# Fitting a minibinder to the toxin CcdB

The starting design is a helical, 79-residue minibinder that rests mainly on its first two helices against the toxin CcdB from Betaproteobacteria.

Target: MQYDVFDNPSPRTRDTYPYVLDIQSDLLRSLPTRMVAPLAATSLAASQLPSRLCPVIPINGRKLTLVPFEAAPLDKRFLKKSIANAKNRADDIVAAMDAVISGI

Starting binder: MEKFLEKMKSFYEKYFEEFLKNPENRLEYAKEMILIDRFIQIYAKIEGIDKTPLTEKDKEIFEKYKDYFPEEVVKKYEN

Structure prediction before any mutation:
């Protein structure tokens, strides 16, 4: 589902990016992949990233920073059970993704 | 109506193939895929599939990329 939050399936990056956020429209649910963007531990992101491009999103009481320019399609089979859904922050997420697209 | 969605899914899958083949340009292909998903979201709002109203940014994107949309969708937007 759009805005679902998953554990990052990559062990190499999991310390930096504990979770990934599904940004893909549910109208594309038939595709074998989901477009995800990482959620970074806030201490990593705090010094360097503009807040409009990289909003802080609370997930289960933890503050995480969206990193939209690291978005990538990921095979659905790597996405386990969702641990949260961030649709209550959809406006901030969409604004961040739109800022990335505009930079093309 | 279904033709637009099938066309957009086809573009999405083509950009995914390019994403896989072109590791030096992966962000650019991911951006194109995100943009196509944005077109689908805007289409859904114009067609009434999504009941939320078009935002000002939705309108900006639609106006910039109007040629991607079928004439009947453009007419609904303008009316």
């Amino acid at each position: 589902m759009q805005y679902d939050v998953f554990d990052n399936p990559s062990p190499r990056t999991r310390d930096t990016y504990p979770y990934v956020l599904d940004i893909q429209s549910d109208l594309l649910r038939s595709l074998p992949t989901r477009m995800v963007a990482p959620l970074a531990a806030t201490s990593l992101a705090a010094s360097q990233l503009p807040s409009r491009l990289c909003p802080v999103i609370p997930i289960n009481g933890r503050k995480l920073t969206l990193v939209p320019f690291e978005a990538a399609p990921l095979d659905k089979r790597f996405l386990k059970k969702s641990i949260a859904n961030a649709k209550n922050r959809a406006d901030d997420i969409v604004a961040a993704m739109d800022a990335v697209i505009s930079g093309i | 109506m279904e033709k637009f969605l099938e066309k957009m899914k086809s573009f999405y899958e083509k950009y995914f193939e390019e994403f896989l083949k072109n590791p030096e340009n992966r962000l650019e292909y991911a951006k194109e895929m995100i943009l196509i998903d944005r077109f689908i979201q805007i289409y859904a709002k114009i067609e009434g599939i999504d009941k939320t109203p078009l935002t000002e940014k939705d309108k900006e994107i639609f106006e910039k990329y109007k040629d991607y949309f079928p004439e009947e969708v453009v007419k609904k937007y303008e009316n």

Helix 1 lies along the target's L28, L31 and P73. Helix 2 covers a hydrophobic patch around the target's M35 and I101 and forms a salt bridge to its D98, which helix 3 also touches.

Every structure and binding outcome here is a prediction, with no affinity measurement behind it. Each variant changes the binder and is compared with the best design so far, the parent sequence.

## 1. F19L+E28Q

Problem: F19 rests against the target's A72 and P73, while E28 has no lasting target contact. What does F19L+E28Q do?

Solution: The pair is expected to reduce affinity. L19 only grazes the target's P73 and Q28 stays free, so losing the ring is the likelier cause.

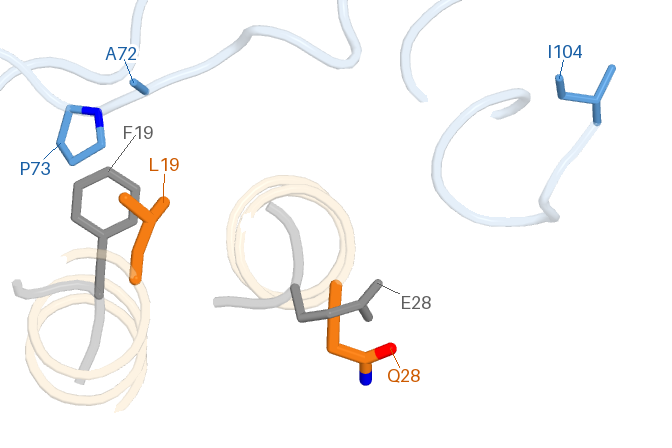
F19L+E28Q with target A72, P73 and I104, showing old side chains in gray, new ones in orange and target residues in blue. In every panel, a dashed line is a polar contact in that particular model; the text follows the consensus of the predictions, so the two can differ.

## 2. L27F

Problem: The binder's L27, in helix 2, touches the target's F69. How does L27F fare?

Solution: It is predicted to improve binding and is carried forward. F27 reaches the target's P68 and V100 as well as F69, suggesting that a broad ring covers this nonpolar surface better.

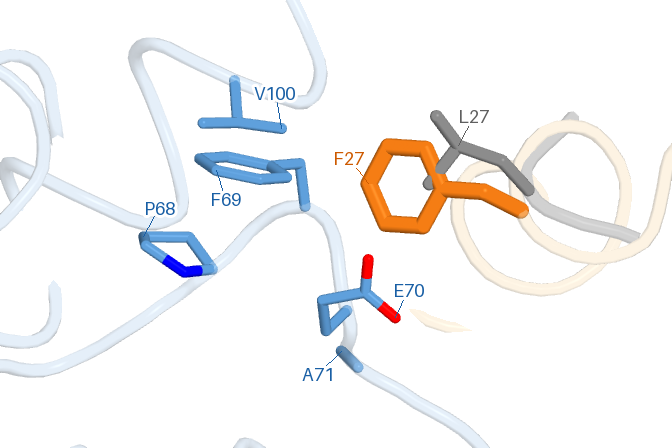
L27F beside target P68, F69 and V100.

## 3. F16G+F27W+A44G

Problem: F16 meets the target's T33 and P73, F27 its P68, F69 and V100, and A44 brushes its L27. What follows from F16G+F27W+A44G?

Solution: Predicted binding is impaired. W27 keeps the same partners, but neither glycine holds a contact. Lost packing and more flexible helices could both contribute.

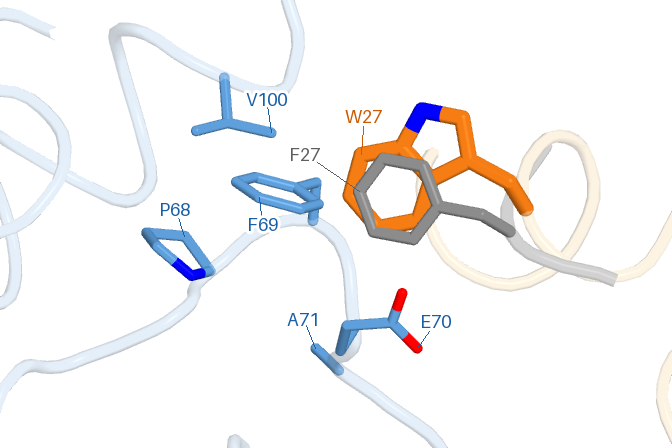
F27W beside target P68, F69 and V100.

## 4. F16L+F19D+K64R

Problem: F16 and F19 share the target's P73, and K64 skims its S102 and I104. What about F16L+F19D+K64R?

Solution: The trio is expected to reduce affinity sharply. L16 and D19 still reach the target's P73, while R64 has no steady partner. Trading two rings for a leucine and a charge probably suits proline's nonpolar face poorly.

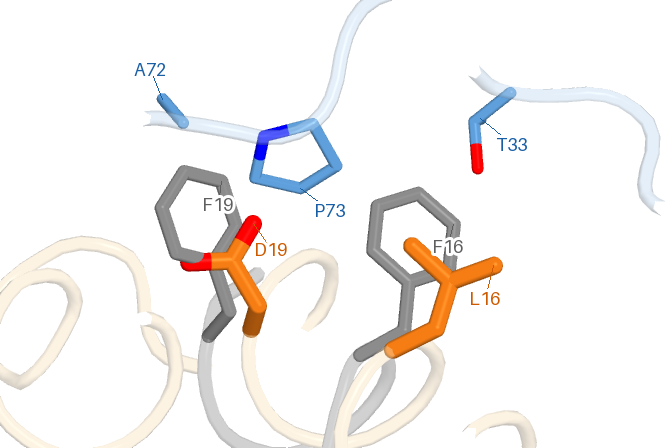
F16L+F19D near target T33, A72 and P73.

## 5. E13Q+A30M+R38K

Problem: E13 grazes the target's L31, A30 hardly reaches its M35 and A71, and R38 pairs with its D98. Where does E13Q+A30M+R38K lead?

Solution: This variant is expected to enhance affinity and becomes the parent sequence. Q13 settles against the target's L31, M30 fits among its M35, F69 and A71, and K38 keeps the salt bridge. Methionine plausibly fills space that alanine left empty, though the three changes share the credit.

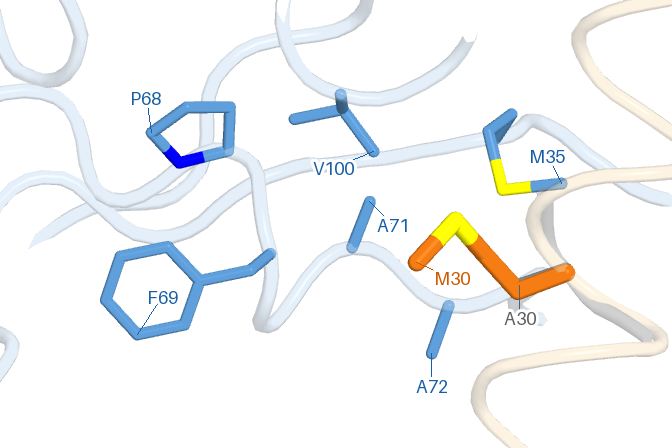
A30M among target M35, F69 and A71.

## 6. L35F+K57L

Problem: The binder's L35 lightly touches the target's I101, while K57 lies against its D98 and hydrogen-bonds to its S102. What is the effect of L35F+K57L?

Solution: The changes are predicted to impair binding severely, and no reliable pose emerges. Leucine cannot replace lysine's hydrogen bond and the ring may crowd its neighbors, but both explanations are tentative.

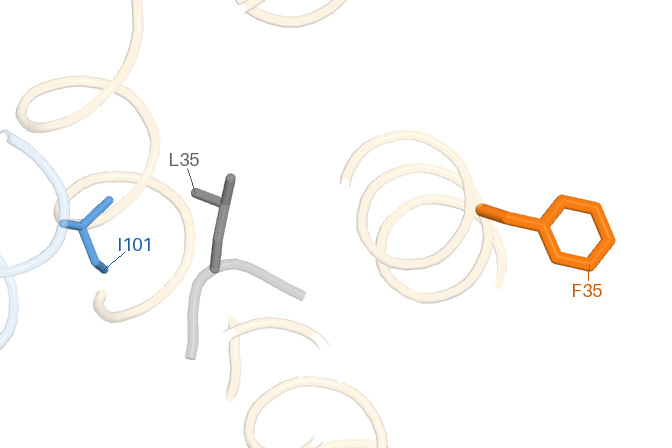
L35F near target I101, overlaid on the earlier design's pose.

## 7. M30Y+D37G

Problem: M30 sits among the target's M35, F69 and A71, and D37 hydrogen-bonds to the backbone of its S25. How does M30Y+D37G compare?

Solution: Expected affinity falls steeply, with the binder's placement uncertain. Tyrosine may be too bulky here, and glycine has no side chain to make the hydrogen bond.

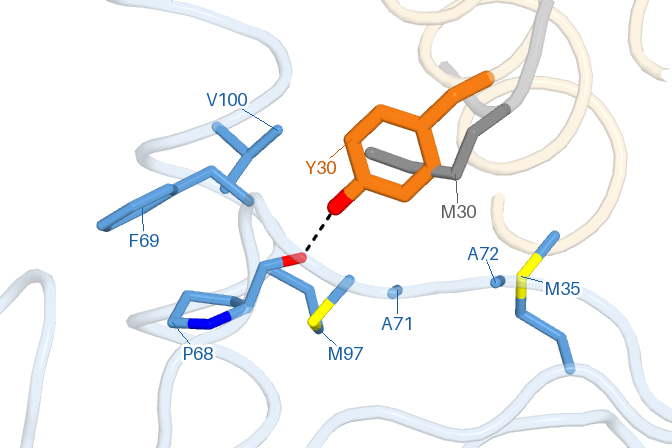
M30Y with target M35, F69 and A71.

## 8. K9I+I40K

Problem: K9 hydrogen-bonds to the target's S30 and touches its L28, while I40 leans on its L27 and L28. What happens with K9I+I40K?

Solution: The swap is predicted to impair binding greatly, leaving no dependable model of the complex. It may hurt twice, by removing a polar side chain beside the serine and putting a charge against the leucines.

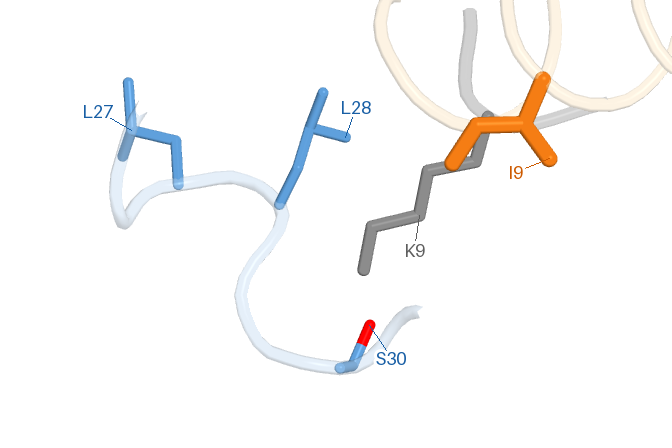
K9I near target L27, L28 and S30, overlaid on the earlier design's pose.

## 9. K9L+D37P+K38R

Problem: K9, D37 and K38 make polar links to the target's S30, S25 and D98, respectively. What comes of K9L+D37P+K38R?

Solution: A large reduction in affinity is expected. R38 keeps the salt bridge, but L9 and P37 make neither hydrogen bond, and the binder's Y12 loses its bond to the target's Q24. Proline may also distort helix 2.

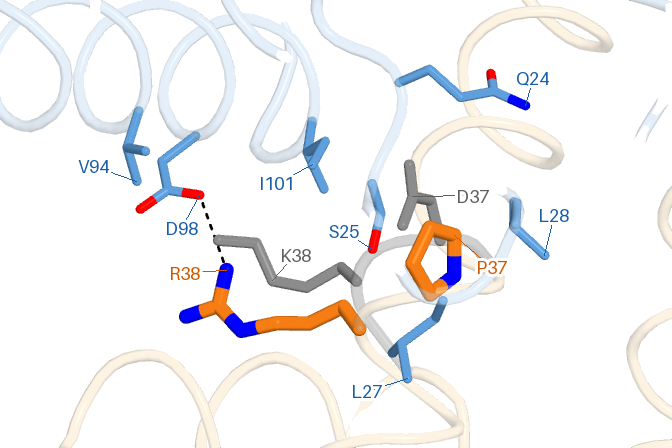
D37P+K38R near target S25, L28 and D98.

## 10. F19W+K64L

Problem: F19 contacts the target's A72 and P73, and K64 now has no steady partner. How does F19W+K64L do?

Solution: The pair is predicted to improve binding, and both changes join the parent sequence. W19 rests against the target's P73 alone, and L64 makes no lasting contact. A wider ring may suit the proline, but the contacts do not explain the gain.

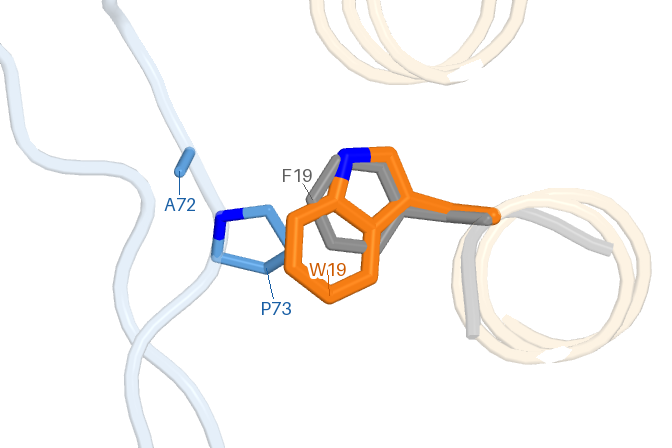
F19W beside target A72 and P73.

## 11. K9E+D37N+I40V

Problem: K9 and D37 hydrogen-bond to the target's S30 and S25, and I40 meets its L27 and L28. What does K9E+D37N+I40V bring?

Solution: Predicted affinity is essentially unchanged, so the parent sequence stays. E9 bonds to the target backbone at R29 and S30, N37 does so at I23 and S25, and V40 retains the leucine contacts. Hydrogen bonding seems to matter more here than a particular charge.

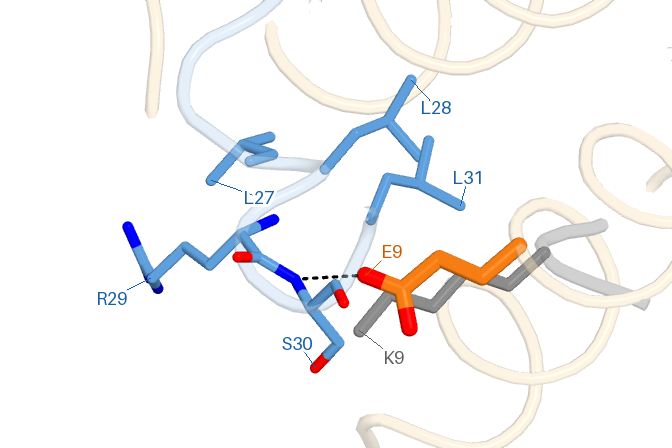
K9E along the target loop from L27 to L31.

## 12. Y12F

Problem: Y12 hydrogen-bonds to the target's Q24 and nestles against its L28 and L31. What happens when Y12F removes the hydroxyl?

Solution: This single change is expected to reduce affinity markedly. Of those target partners, F12 keeps only L31. The hydroxyl probably both supplies a bond and holds the ring in position.

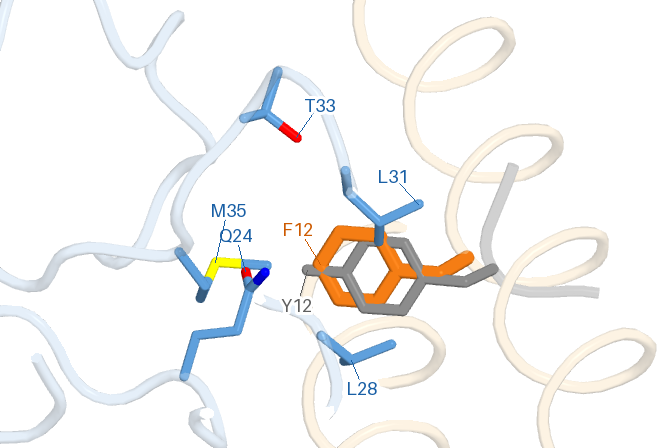
Y12F near target Q24, L28 and L31.

## 13. Y12E+L35E+A44W

Problem: Y12 engages the target's Q24, L28 and L31, while the binder's L35 and A44 brush the target's I101 and L27. How does Y12E+L35E+A44W turn out?

Solution: Predicted binding is far weaker, and the pose is unresolved. Losing tyrosine could be enough, though new charges beside nonpolar residues and a bulky tryptophan may add to the cost.

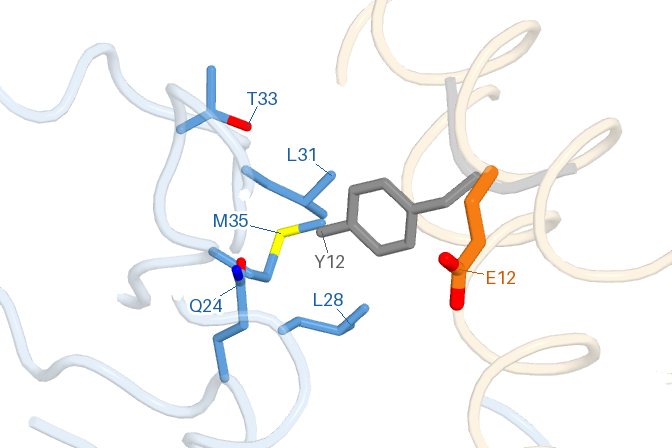
Y12E near target Q24, L28 and L31, overlaid on the earlier design's pose.

## 14. M30L+K57H

Problem: M30 spans the target's M35, F69 and A71, and K57 contacts its D98 and S102. What results from M30L+K57H?

Solution: These changes are predicted to impair binding. L30 loses the target's F69, while H57 hydrogen-bonds to its D98 instead of S102. Shorter reach at either position could be responsible.

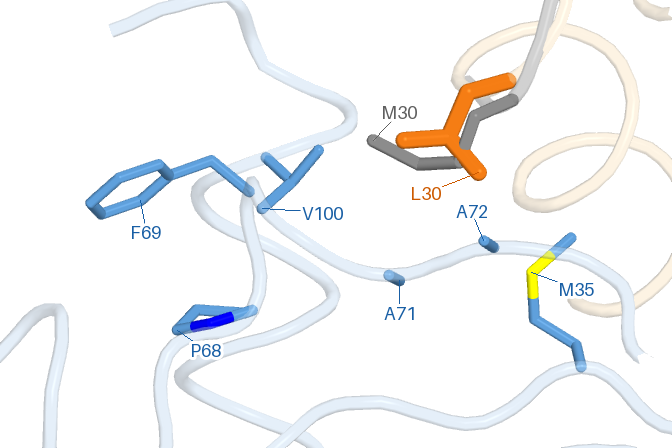
M30L with target M35, F69 and A71.

## 15. I34V

Problem: I34 sits among the target's I23, M35 and I101. What difference does I34V make?

Solution: Affinity is expected to stay about level, and the change is not kept. V34 trades the target's I23 for M97, so this patch apparently accepts either branched hydrophobic residue.

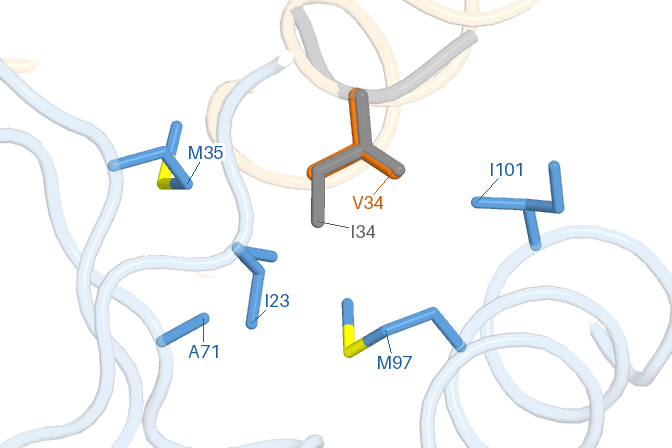
I34V among target I23, M35, M97 and I101.

## 16. Y12W+I36T

Problem: Y12 bonds to the target's Q24, while I36 has no persistent target contact. What is the outcome of Y12W+I36T?

Solution: The variant is expected to reduce affinity drastically, and its pose cannot be trusted. Like the other replacements at position 12, tryptophan lacks tyrosine's hydroxyl, although T36 might also disturb the binder's fold.

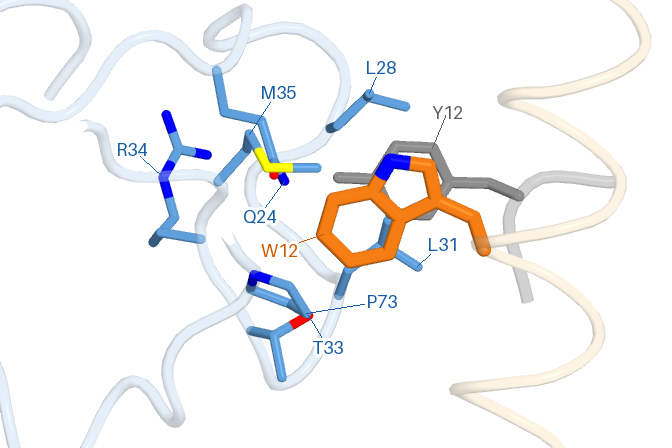
Y12W near target Q24, L28 and L31.

## 17. M30R

Problem: M30 lies against the target's M35, F69 and A71. How does M30R perform?

Solution: It is predicted to impair binding substantially. R30 gains hydrogen bonds to the target backbone at F69 and A71, but the binder's F27 and K31 both lose the target's V100. The new bonds probably cannot repay placing a charge in a hydrophobic site.

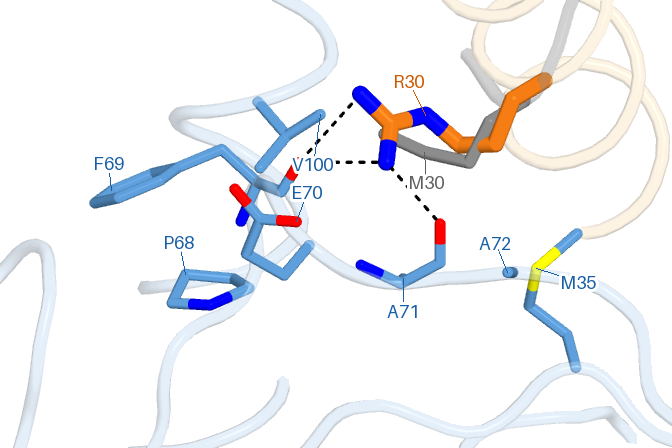
M30R among target M35, F69, A71 and V100.

## What CcdB wants from a binder

The best design overall is variant 10, which differs from the start by E13Q+F19W+L27F+A30M+R38K+K64L. Its interface is modelled with confidence, and it is predicted to bind far better than the starting design.

Final binder: MEKFLEKMKSFYQKYFEEWLKNPENRFEYMKEMILIDKFIQIYAKIEGIDKTPLTEKDKEIFELYKDYFPEEVVKKYEN

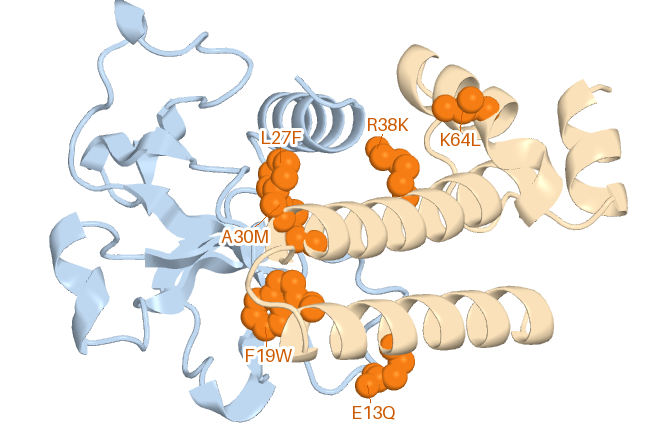
The final complex, with the target in pale blue, the binder in pale orange and side chains that differ from the start as orange spheres.

The predictions favor broad nonpolar coverage: aromatic rings at binder positions 16 and 19 against the target's P73, phenylalanine at 27 against its F69 and V100, and methionine at 30 beside its M35. Isoleucine or valine serves at binder positions 34 and 40.

They also favor well-placed polar groups, most clearly the binder's Y12 facing the target's Q24. Binder positions 9 and 37 suit side chains that hydrogen-bond to the target loop around S25 and S30, while lysines at 38 and 57 complement its D98 and S102.

The clearest things to avoid in the binder are removing the Y12 hydroxyl and putting arginine at 30. Variants with several changes also caution against glycine or proline in the contacting helices, charges against nonpolar patches, and hydrophobic replacements for hydrogen-bonding residues.